The target was the bacterial FAD assembly factor SdhE.

Target sequence: MPQPETSERRKRLLHRSRYRGCLEADILLGRFAAAHLPAFDDRLLDQFEALLEEPDVDILAWVTGRLPVPARHDNDVMHLLRRFRPAG

Starting nanobody, numbered sequentially like the target: EVQLVESGGGVVQPGGSLRLSCAASGSIDGVLMRAWYRQAPGKQRELVALIAFGGYTESADSVKGRFTISRVNAKDTVYLQMNSLRPEDTALYYCYMTLIGDYGVDEYWGQGTLVTVSS

A model of the two together, with the target as the first chain:
């Protein structure tokens, strides 16, 4: 993919992470995206984009352990997200 | 059912300090956020400070540097340390918590504890 498209993809994903309309998801996903997106390769970007398509309730349930992580998201991005400790 | 009980409110002189406590009772699973809100007479309820999943904390600009939210024992109790209190901090302070439930984010509010800053 062209370099400008990858940069625009990261901007779009950061925006989608920060402005979901659920405060808890905005904080978790927005801060995760800010910390990690600059270093994600295309594979990790694909995994993250697929995760962001899910409802906030489901994402939050998987991250907190309330529900088991589904096989389609049992991947490196989910592993990173579940271990993420944003600085205060 | 989760219940939130605040304590530590009272009357204090300007420049003084108070520490609010919020205890959560019941089985707490899936906590997403704990927070303090306040509502002064004639004003809308506003966020004062939060502590989110993973330990991230944030305070409103109006109290930044003066108020600190903290958690000592896992998910049971949160505190709001209020230093350098001003008359404009006079308000009813509410403890707030969200959990992930089966059908969305469940919200819980305490009944409030009054803080009055006056001579």
């Amino acid at each position: 993919m062209p370099q400008p498209e990858t940069s625009e993809r990261r901007k779009r994903l950061l925006h989608r992470s920060r402005y979901r309309g659920c405060l808890e998801a905005d904080i978790l996903l927005g801060r995760f995206a800010a910390a990690h997106l600059p270093a994600f390769d295309d594979r990790l970007l694909d995994q993250f984009e697929a995760l962001l398509e899910e409802p906030d309730v489901d994402i939050l349930a998987w991250v907190t352990g309330r529900l088991p992580v589904p096989a389609r998201h049992d991947n490196d991005v989910m592993h990173l997200l579940r271990r993420f400790r944003p600085a205060g | 059912e989760v219940q939130l009980v605040e304590s530590g409110g009272g009357v204090v002189q300007p420049g003084g300090s108070l520490r609010l406590s919020c205890a959560a009772s019941g089985s707490i699973d899936g906590v997403l956020m704990r927070a303090w809100y306040r509502q002064a007479p004639g004003k809308q309820r506003e966020l004062v400070a939060l502590i989110a999943f993973g330990g991230y904390t944030e305070s409103a600009d109006s109290v930044k540097g003066r108020f600190t939210i903290s958690r000592v024992n896992a998910k049971d109790t949160v505190y709001l340390q209020m230093n350098s209190l001003r008359p404009e901090d006079t308000a009813l302070y509410y403890c707030y918590m969200t959990l992930i439930g089966d059908y969305g984010v469940d919200e819980y509010w305490g009944q409030g504890t009054l803080v009055t800053v006056s001579s």

Nothing was measured: all structures and effects on binding were computed by a model.

The first variant carried L32->D/F53->Y/I100->H. Binder L32 had rested on target E24 and L60, and binder F53 on target V63 and T64. Binder I100 had covered target V57, L60, A61 and R66, with a backbone hydrogen bond to R66. The predicted effect was strongly negative, and the starting nanobody remained the working design. No reliable binding mode emerged, perhaps because polar groups had replaced hydrocarbon against a largely nonpolar surface.

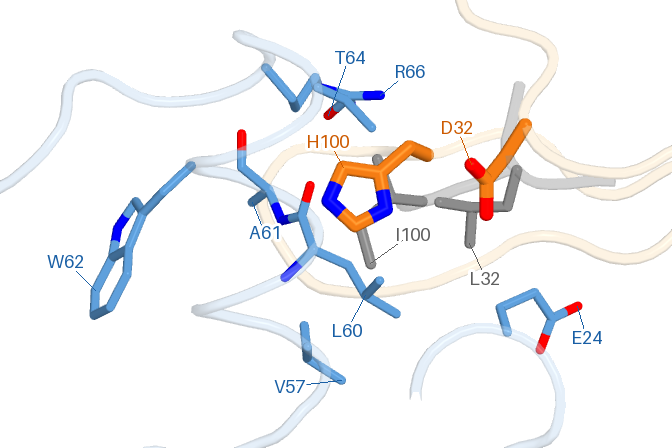
I100->H and L32->D overlaid on the earlier pose near target E24, L60 and R66, with old side chains gray, new ones orange and target residues blue. Each close-up shows one of several predicted models, with close polar atoms joined by dashes; only those that persist from model to model count as bonds in the text.

V105->P changed a CDR3 residue that had only grazed target E24 and L60. Its predicted effect was positive, and it entered the working design. The proline settled against target C22 and E24, suggesting that its ring fitted this patch better than valine did.

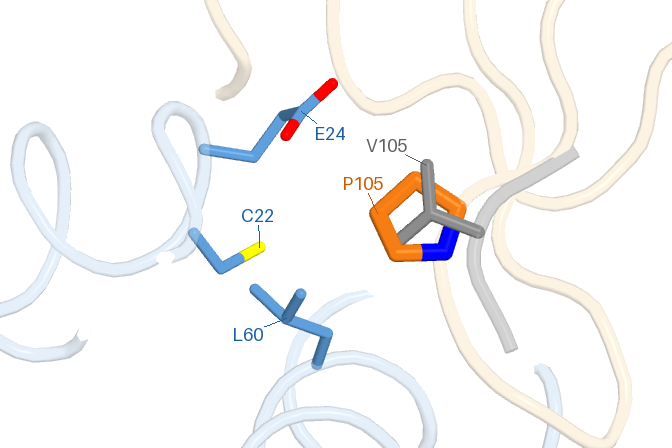
V105->P beside target C22, E24 and L60.

In Y56->T/T57->V/D102->N, the tyrosine had spanned target I27, R31, P86 and G88, while the threonine had brushed target G88 and the aspartate target V57 and R66. The predicted effect was negative. Binder T56 kept only target I27 and R31, and the other new residues touched little or nothing. Binder F53 gained target L28 and binder E58 formed a salt bridge with target R31, apparently too little compensation.

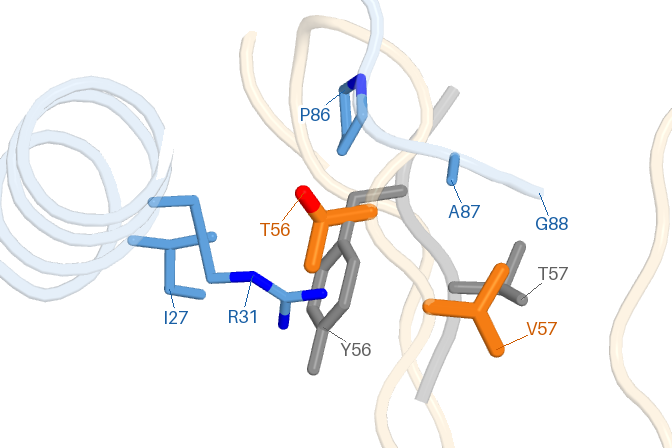
Y56->T and T57->V with target I27, R31, P86 and G88.

I100->Y/Y103->I/G104->I altered the isoleucine lying across target V57, L60, A61 and R66, and two residues skimming target V57. A large negative effect was predicted, with no dependable complex. Tyrosine may have been too bulky, or the other mutations may have distorted CDR3.

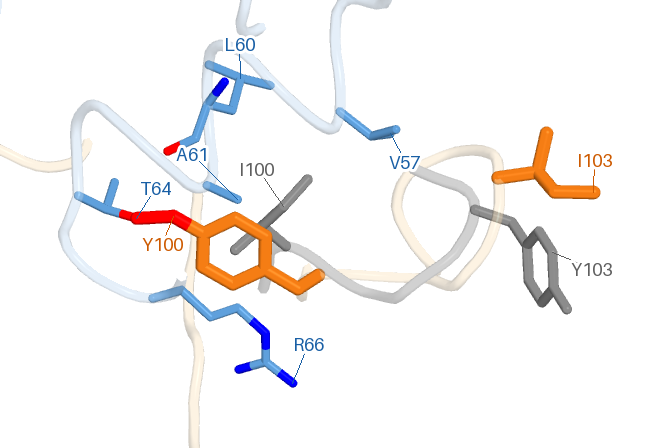
I100->Y and Y103->I near target V57, L60 and R66.

Next came T57->N/Y103->E/P105->I. The first two positions had lightly touched target G88 and V57, respectively, and the proline had sat against target C22 and E24. The predicted effect was neutral, leaving the working design unchanged. Binder N57 and I105 made only faint contacts, E103 made no steady one, and I100 lost its backbone hydrogen bond to target R66. The contacts did not explain why these losses were tolerated.

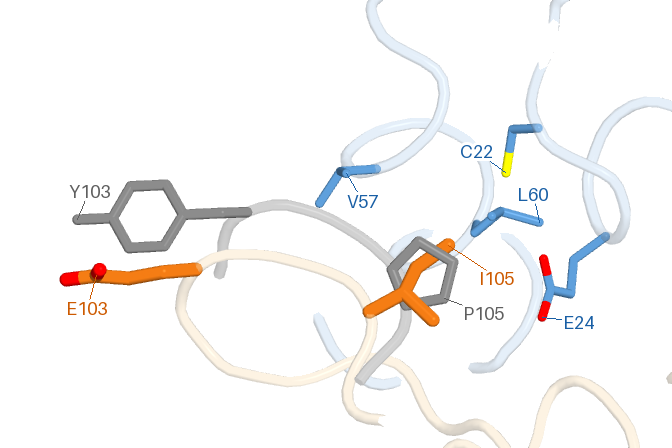
P105->I and Y103->E with target C22, E24 and V57.

T57->I alone replaced the threonine at the fringe of target G88. Essentially no effect was predicted, and it was not kept. Isoleucine stayed equally peripheral, so this side chain probably mattered little.

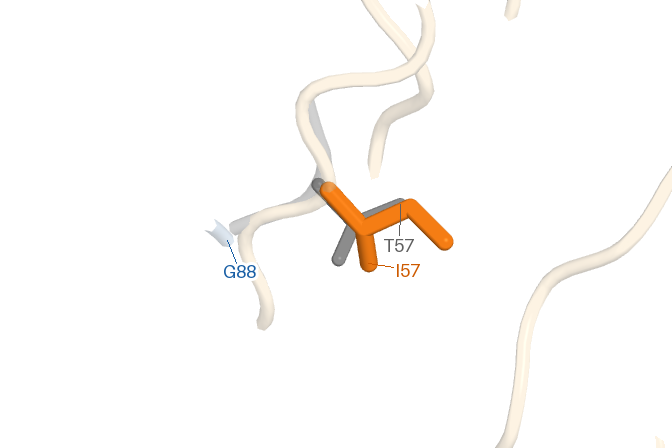
T57->I beside target G88.

G30->I/T57->I/G104->P combined that mutation with changes to two glycines, which had grazed target T64 and V57, respectively. The predicted effect was sharply negative, and the nanobody could not be placed reliably. Since T57->I had been harmless alone, added bulk or backbone restriction at a former glycine was the likelier cause.

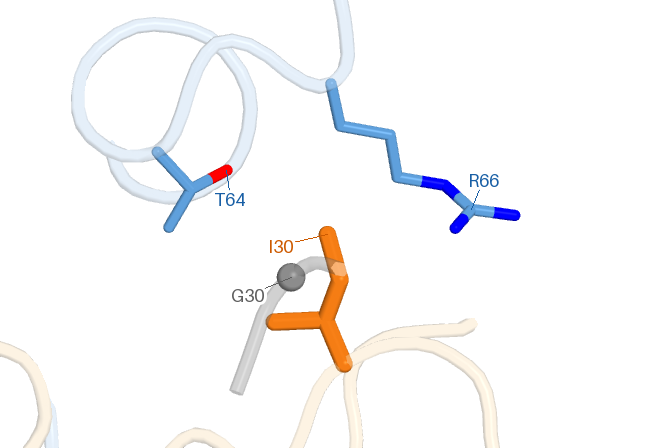
G30->I near target T64 and R66.

For L32->E/A52->D/T57->S, the earlier target partners were E24 and L60 for leucine, I27 for alanine and, marginally, G88 for threonine. The set had a strongly negative predicted effect and no trustworthy binding mode. One new carboxylate could have repelled target E24, and the other could have been stripped of water against target I27.

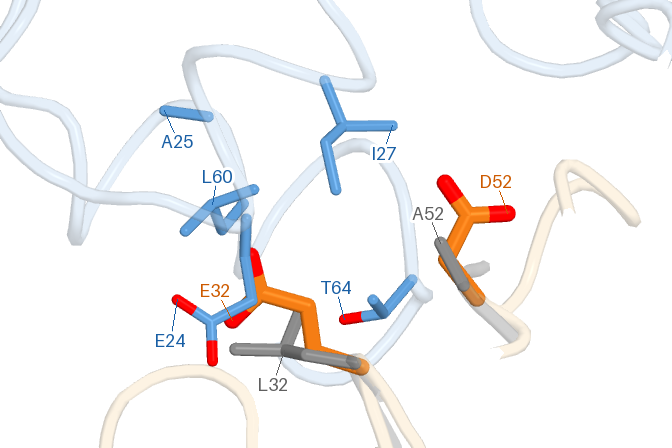
L32->E and A52->D overlaid on the earlier pose near target E24, I27 and L60.

I100->G/Y103->I changed the isoleucine on the target's V57-to-R66 patch and the tyrosine at its rim. The predicted effect was negative by a wide margin, leaving the orientation uncertain. Glycine has no side chain to cover that patch, a plausible cause, although Y103->I may have contributed.

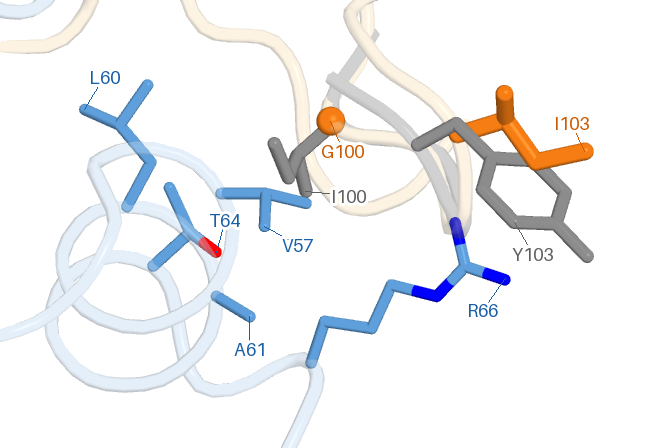
I100->G and Y103->I overlaid on the earlier pose near target V57, L60 and R66.

In CDR1, G30->D/L32->I replaced a glycine close to target T64 and the leucine on target E24 and L60. The model predicted a large negative effect and found no convincing complex. Isoleucine branches nearer the backbone than leucine and may have fitted poorly, but the aspartate could equally have been responsible.

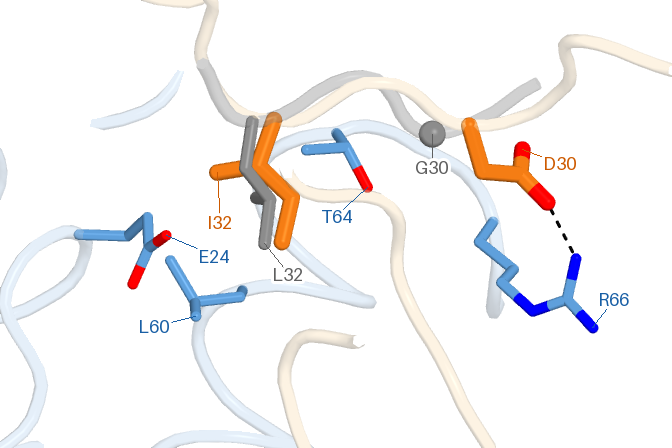
L32->I and G30->D with target E24, L60 and T64.

L32->K/Y56->H/Y103->D changed that same leucine, the tyrosine across target I27, R31, P86 and G88, and the tyrosine bordering target V57. The predicted effect was heavily negative, with no settled pose. Any attraction between lysine and target E24 was apparently outweighed, perhaps by lost nonpolar packing.

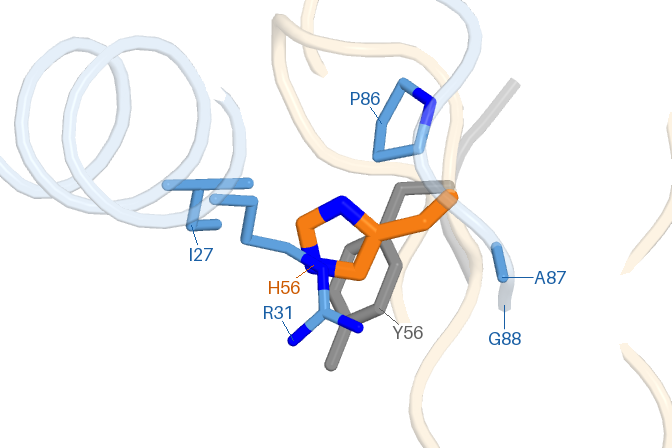
Y56->H overlaid on the earlier pose near target I27, R31 and P86.

The single mutation I100->D put an acid where isoleucine had met target V57, L60, A61 and R66. It sufficed for a strongly negative predicted effect and an unresolved binding mode. Despite the nearby arginine, this site seemed to need hydrophobic coverage more than an opposite charge.

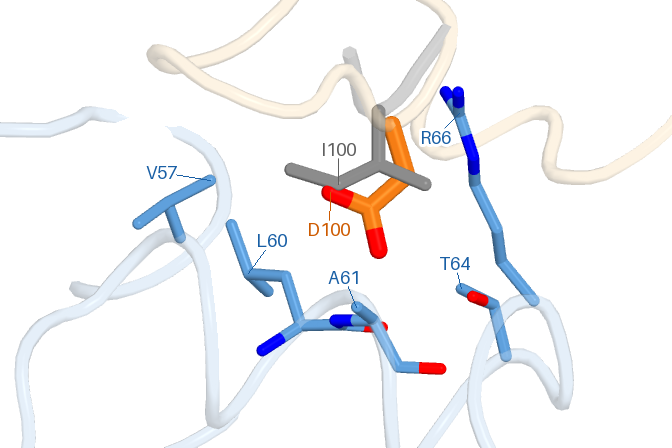
I100->D overlaid on the earlier pose near target L60, A61 and R66.

Y56->F/P105->G removed the hydroxyl from the ring on target I27, R31, P86 and G88, and replaced the proline on target C22 and E24. Together they had a large negative predicted effect, and no contacts could be trusted. Glycine may have made CDR3 too flexible, though the hydroxyl's role was not separated.

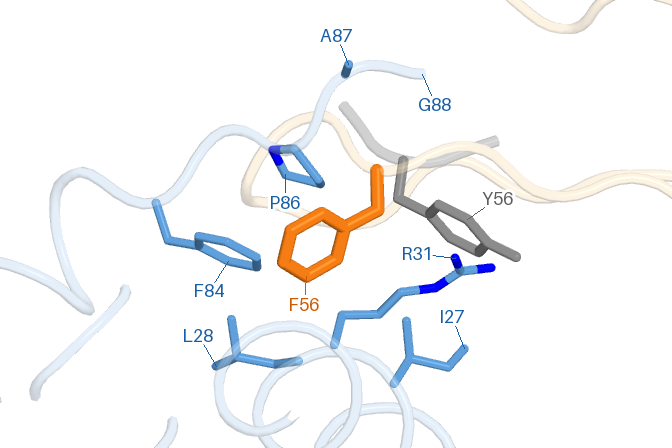
Y56->F among target I27, R31, F84 and P86.

Y103->F took the hydroxyl from a tyrosine that scarcely reached target V57. The predicted effect was negligible, and the working design kept tyrosine. Phenylalanine made the same glancing contact, suggesting that the hydroxyl contributed little.

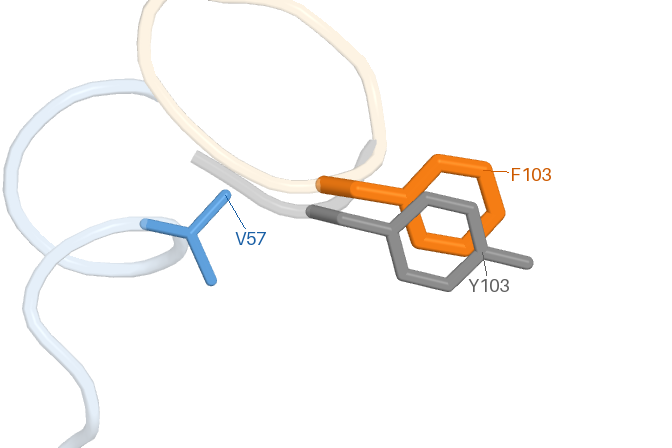
Y103->F beside target V57.

L32->Y/L50->M exchanged two leucines, the first against target E24 and L60, the second against target I27. The predicted effect was markedly negative, without a credible pose. An aromatic ring might have crowded binder position 32, though methionine could also have disturbed the packing.

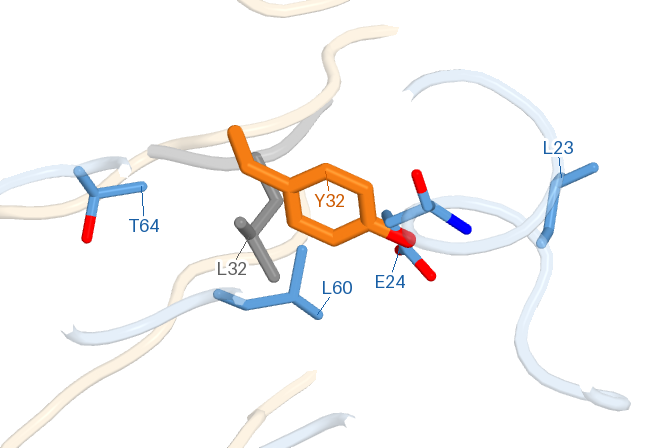
L32->Y overlaid on the earlier pose near target L23, E24 and L60.

In G54->N/Y56->V/T98->S, the glycine had skirted target F84, R85 and P86, the tyrosine had covered target I27, R31, P86 and G88, and the threonine had pressed against and hydrogen-bonded to target E24. A positive effect was predicted, and all three joined the working design.

Binder N54 hydrogen-bonded to the backbone of target F84, binder V56 retained only target R31, and binder S98 preserved the bond to target E24. Elsewhere, binder T57 gained a backbone hydrogen bond to target R31, binder M33 and F53 reached target E24 and L28, respectively, and binder A52 left target I27. The new hydrogen bonds may have outweighed the loss of the ring, but no mutation could be credited alone.

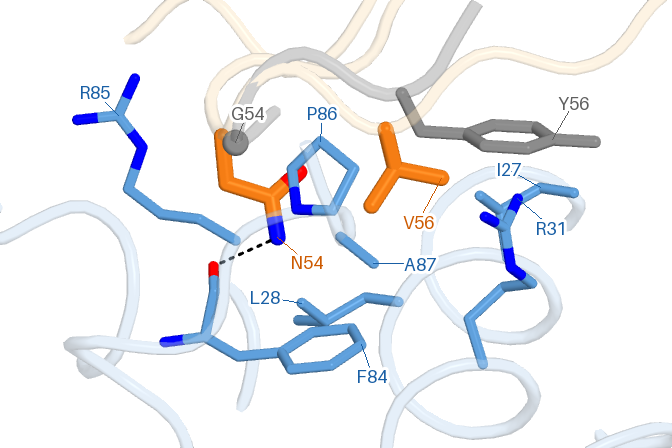
Y56->V and G54->N with target R31, F84, R85 and P86.

G30->N/D102->P replaced a glycine that by then had no steady target contact and an aspartate loosely adjoining target V57 and R66. The predicted effect was positive, and both were carried forward. Each new residue leaned on target R66, while binder I100 added target T64 and binder E58 lost its packing with target I27. Close packing around the arginine may have been worth more than a poorly engaged negative charge.

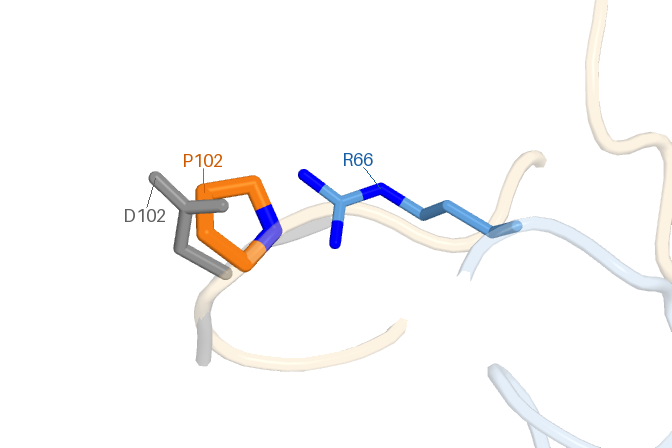
D102->P beside target R66.

M33->I/L50->K/I100->K changed the methionine on target L23 and E24, the leucine on target I27, and the isoleucine on target V57, L60, A61, T64 and R66. The predicted effect was strongly negative, and the complex was no longer well defined. The lysines probably brought charge onto nonpolar surfaces, one of them beside the like charge of target R66.

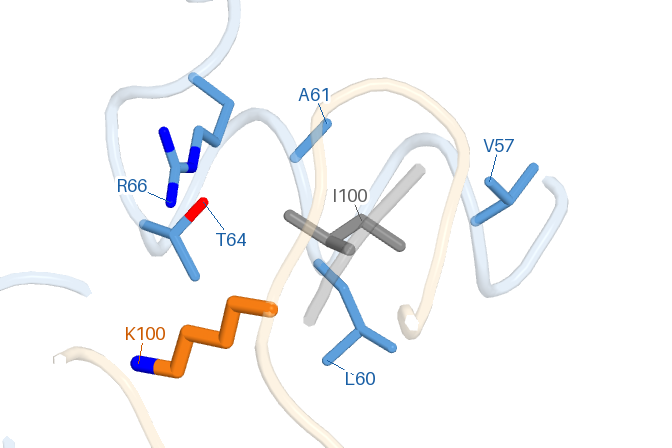
I100->K near target V57, L60 and R66.

M33->A/G104->K shortened that methionine on target L23 and E24 and replaced the glycine grazing target V57. With a negative predicted effect, the pair was not retained. Alanine lost target L23 and hardly reached E24, lysine remained peripheral, and binder I100 lost target V57. Thinner hydrophobic packing was the likely cost, although binder E58 regained target I27.

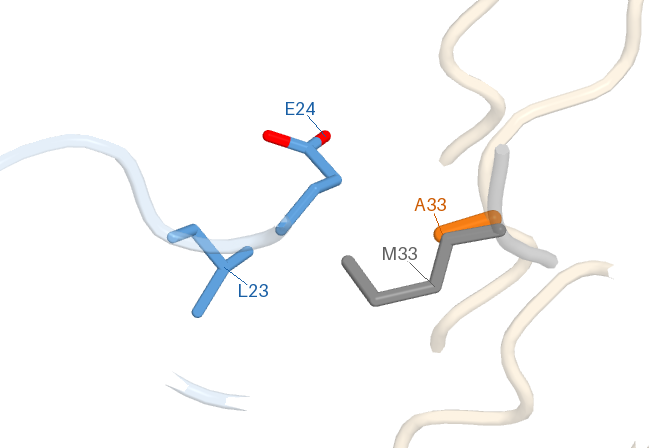
M33->A with target L23 and E24.

The best design overall carried G30->N/G54->N/Y56->V/T98->S/D102->P/V105->P. Their combined predicted effect relative to the start was strongly positive, and the interface was modelled with confidence.

Final sequence: EVQLVESGGGVVQPGGSLRLSCAASGSIDNVLMRAWYRQAPGKQRELVALIAFNGVTESADSVKGRFTISRVNAKDTVYLQMNSLRPEDTALYYCYMSLIGPYGPDEYWGQGTLVTVSS

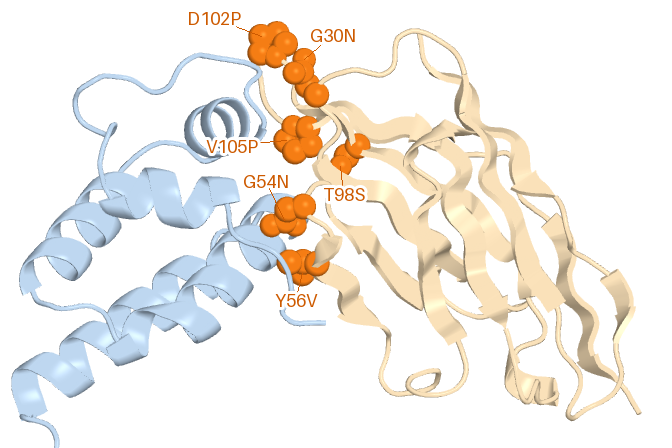
The whole final complex, with the target pale blue, the binder pale orange and side chains that differ from the start as orange spheres.

The predictions favored a binder with a well-fitted hydrophobic center: I100 across target V57, L60, A61, T64 and R66; L32 on target E24 and L60; M33 on target L23 and E24; L50 on target I27; and F53 on target L28, V63 and T64. Around it, the preferred design placed hydroxyls, binder Y96 and S98, against target E24, the amide of binder N54 against the target F84 backbone, and the acid of binder E58 against target R31. Compact binder residues N30 and P102 met target R66, and binder P105 met target C22 and E24. Binder positions 57 and 103 tolerated some substitutions.

The predictions disfavored charge in the hydrophobic center and every variant that replaced binder L32 or I100, although only I100->D isolated such a penalty. Shortening binder M33 or placing glycine at binder position 105 also looked unfavorable, on the weaker evidence of combined mutations.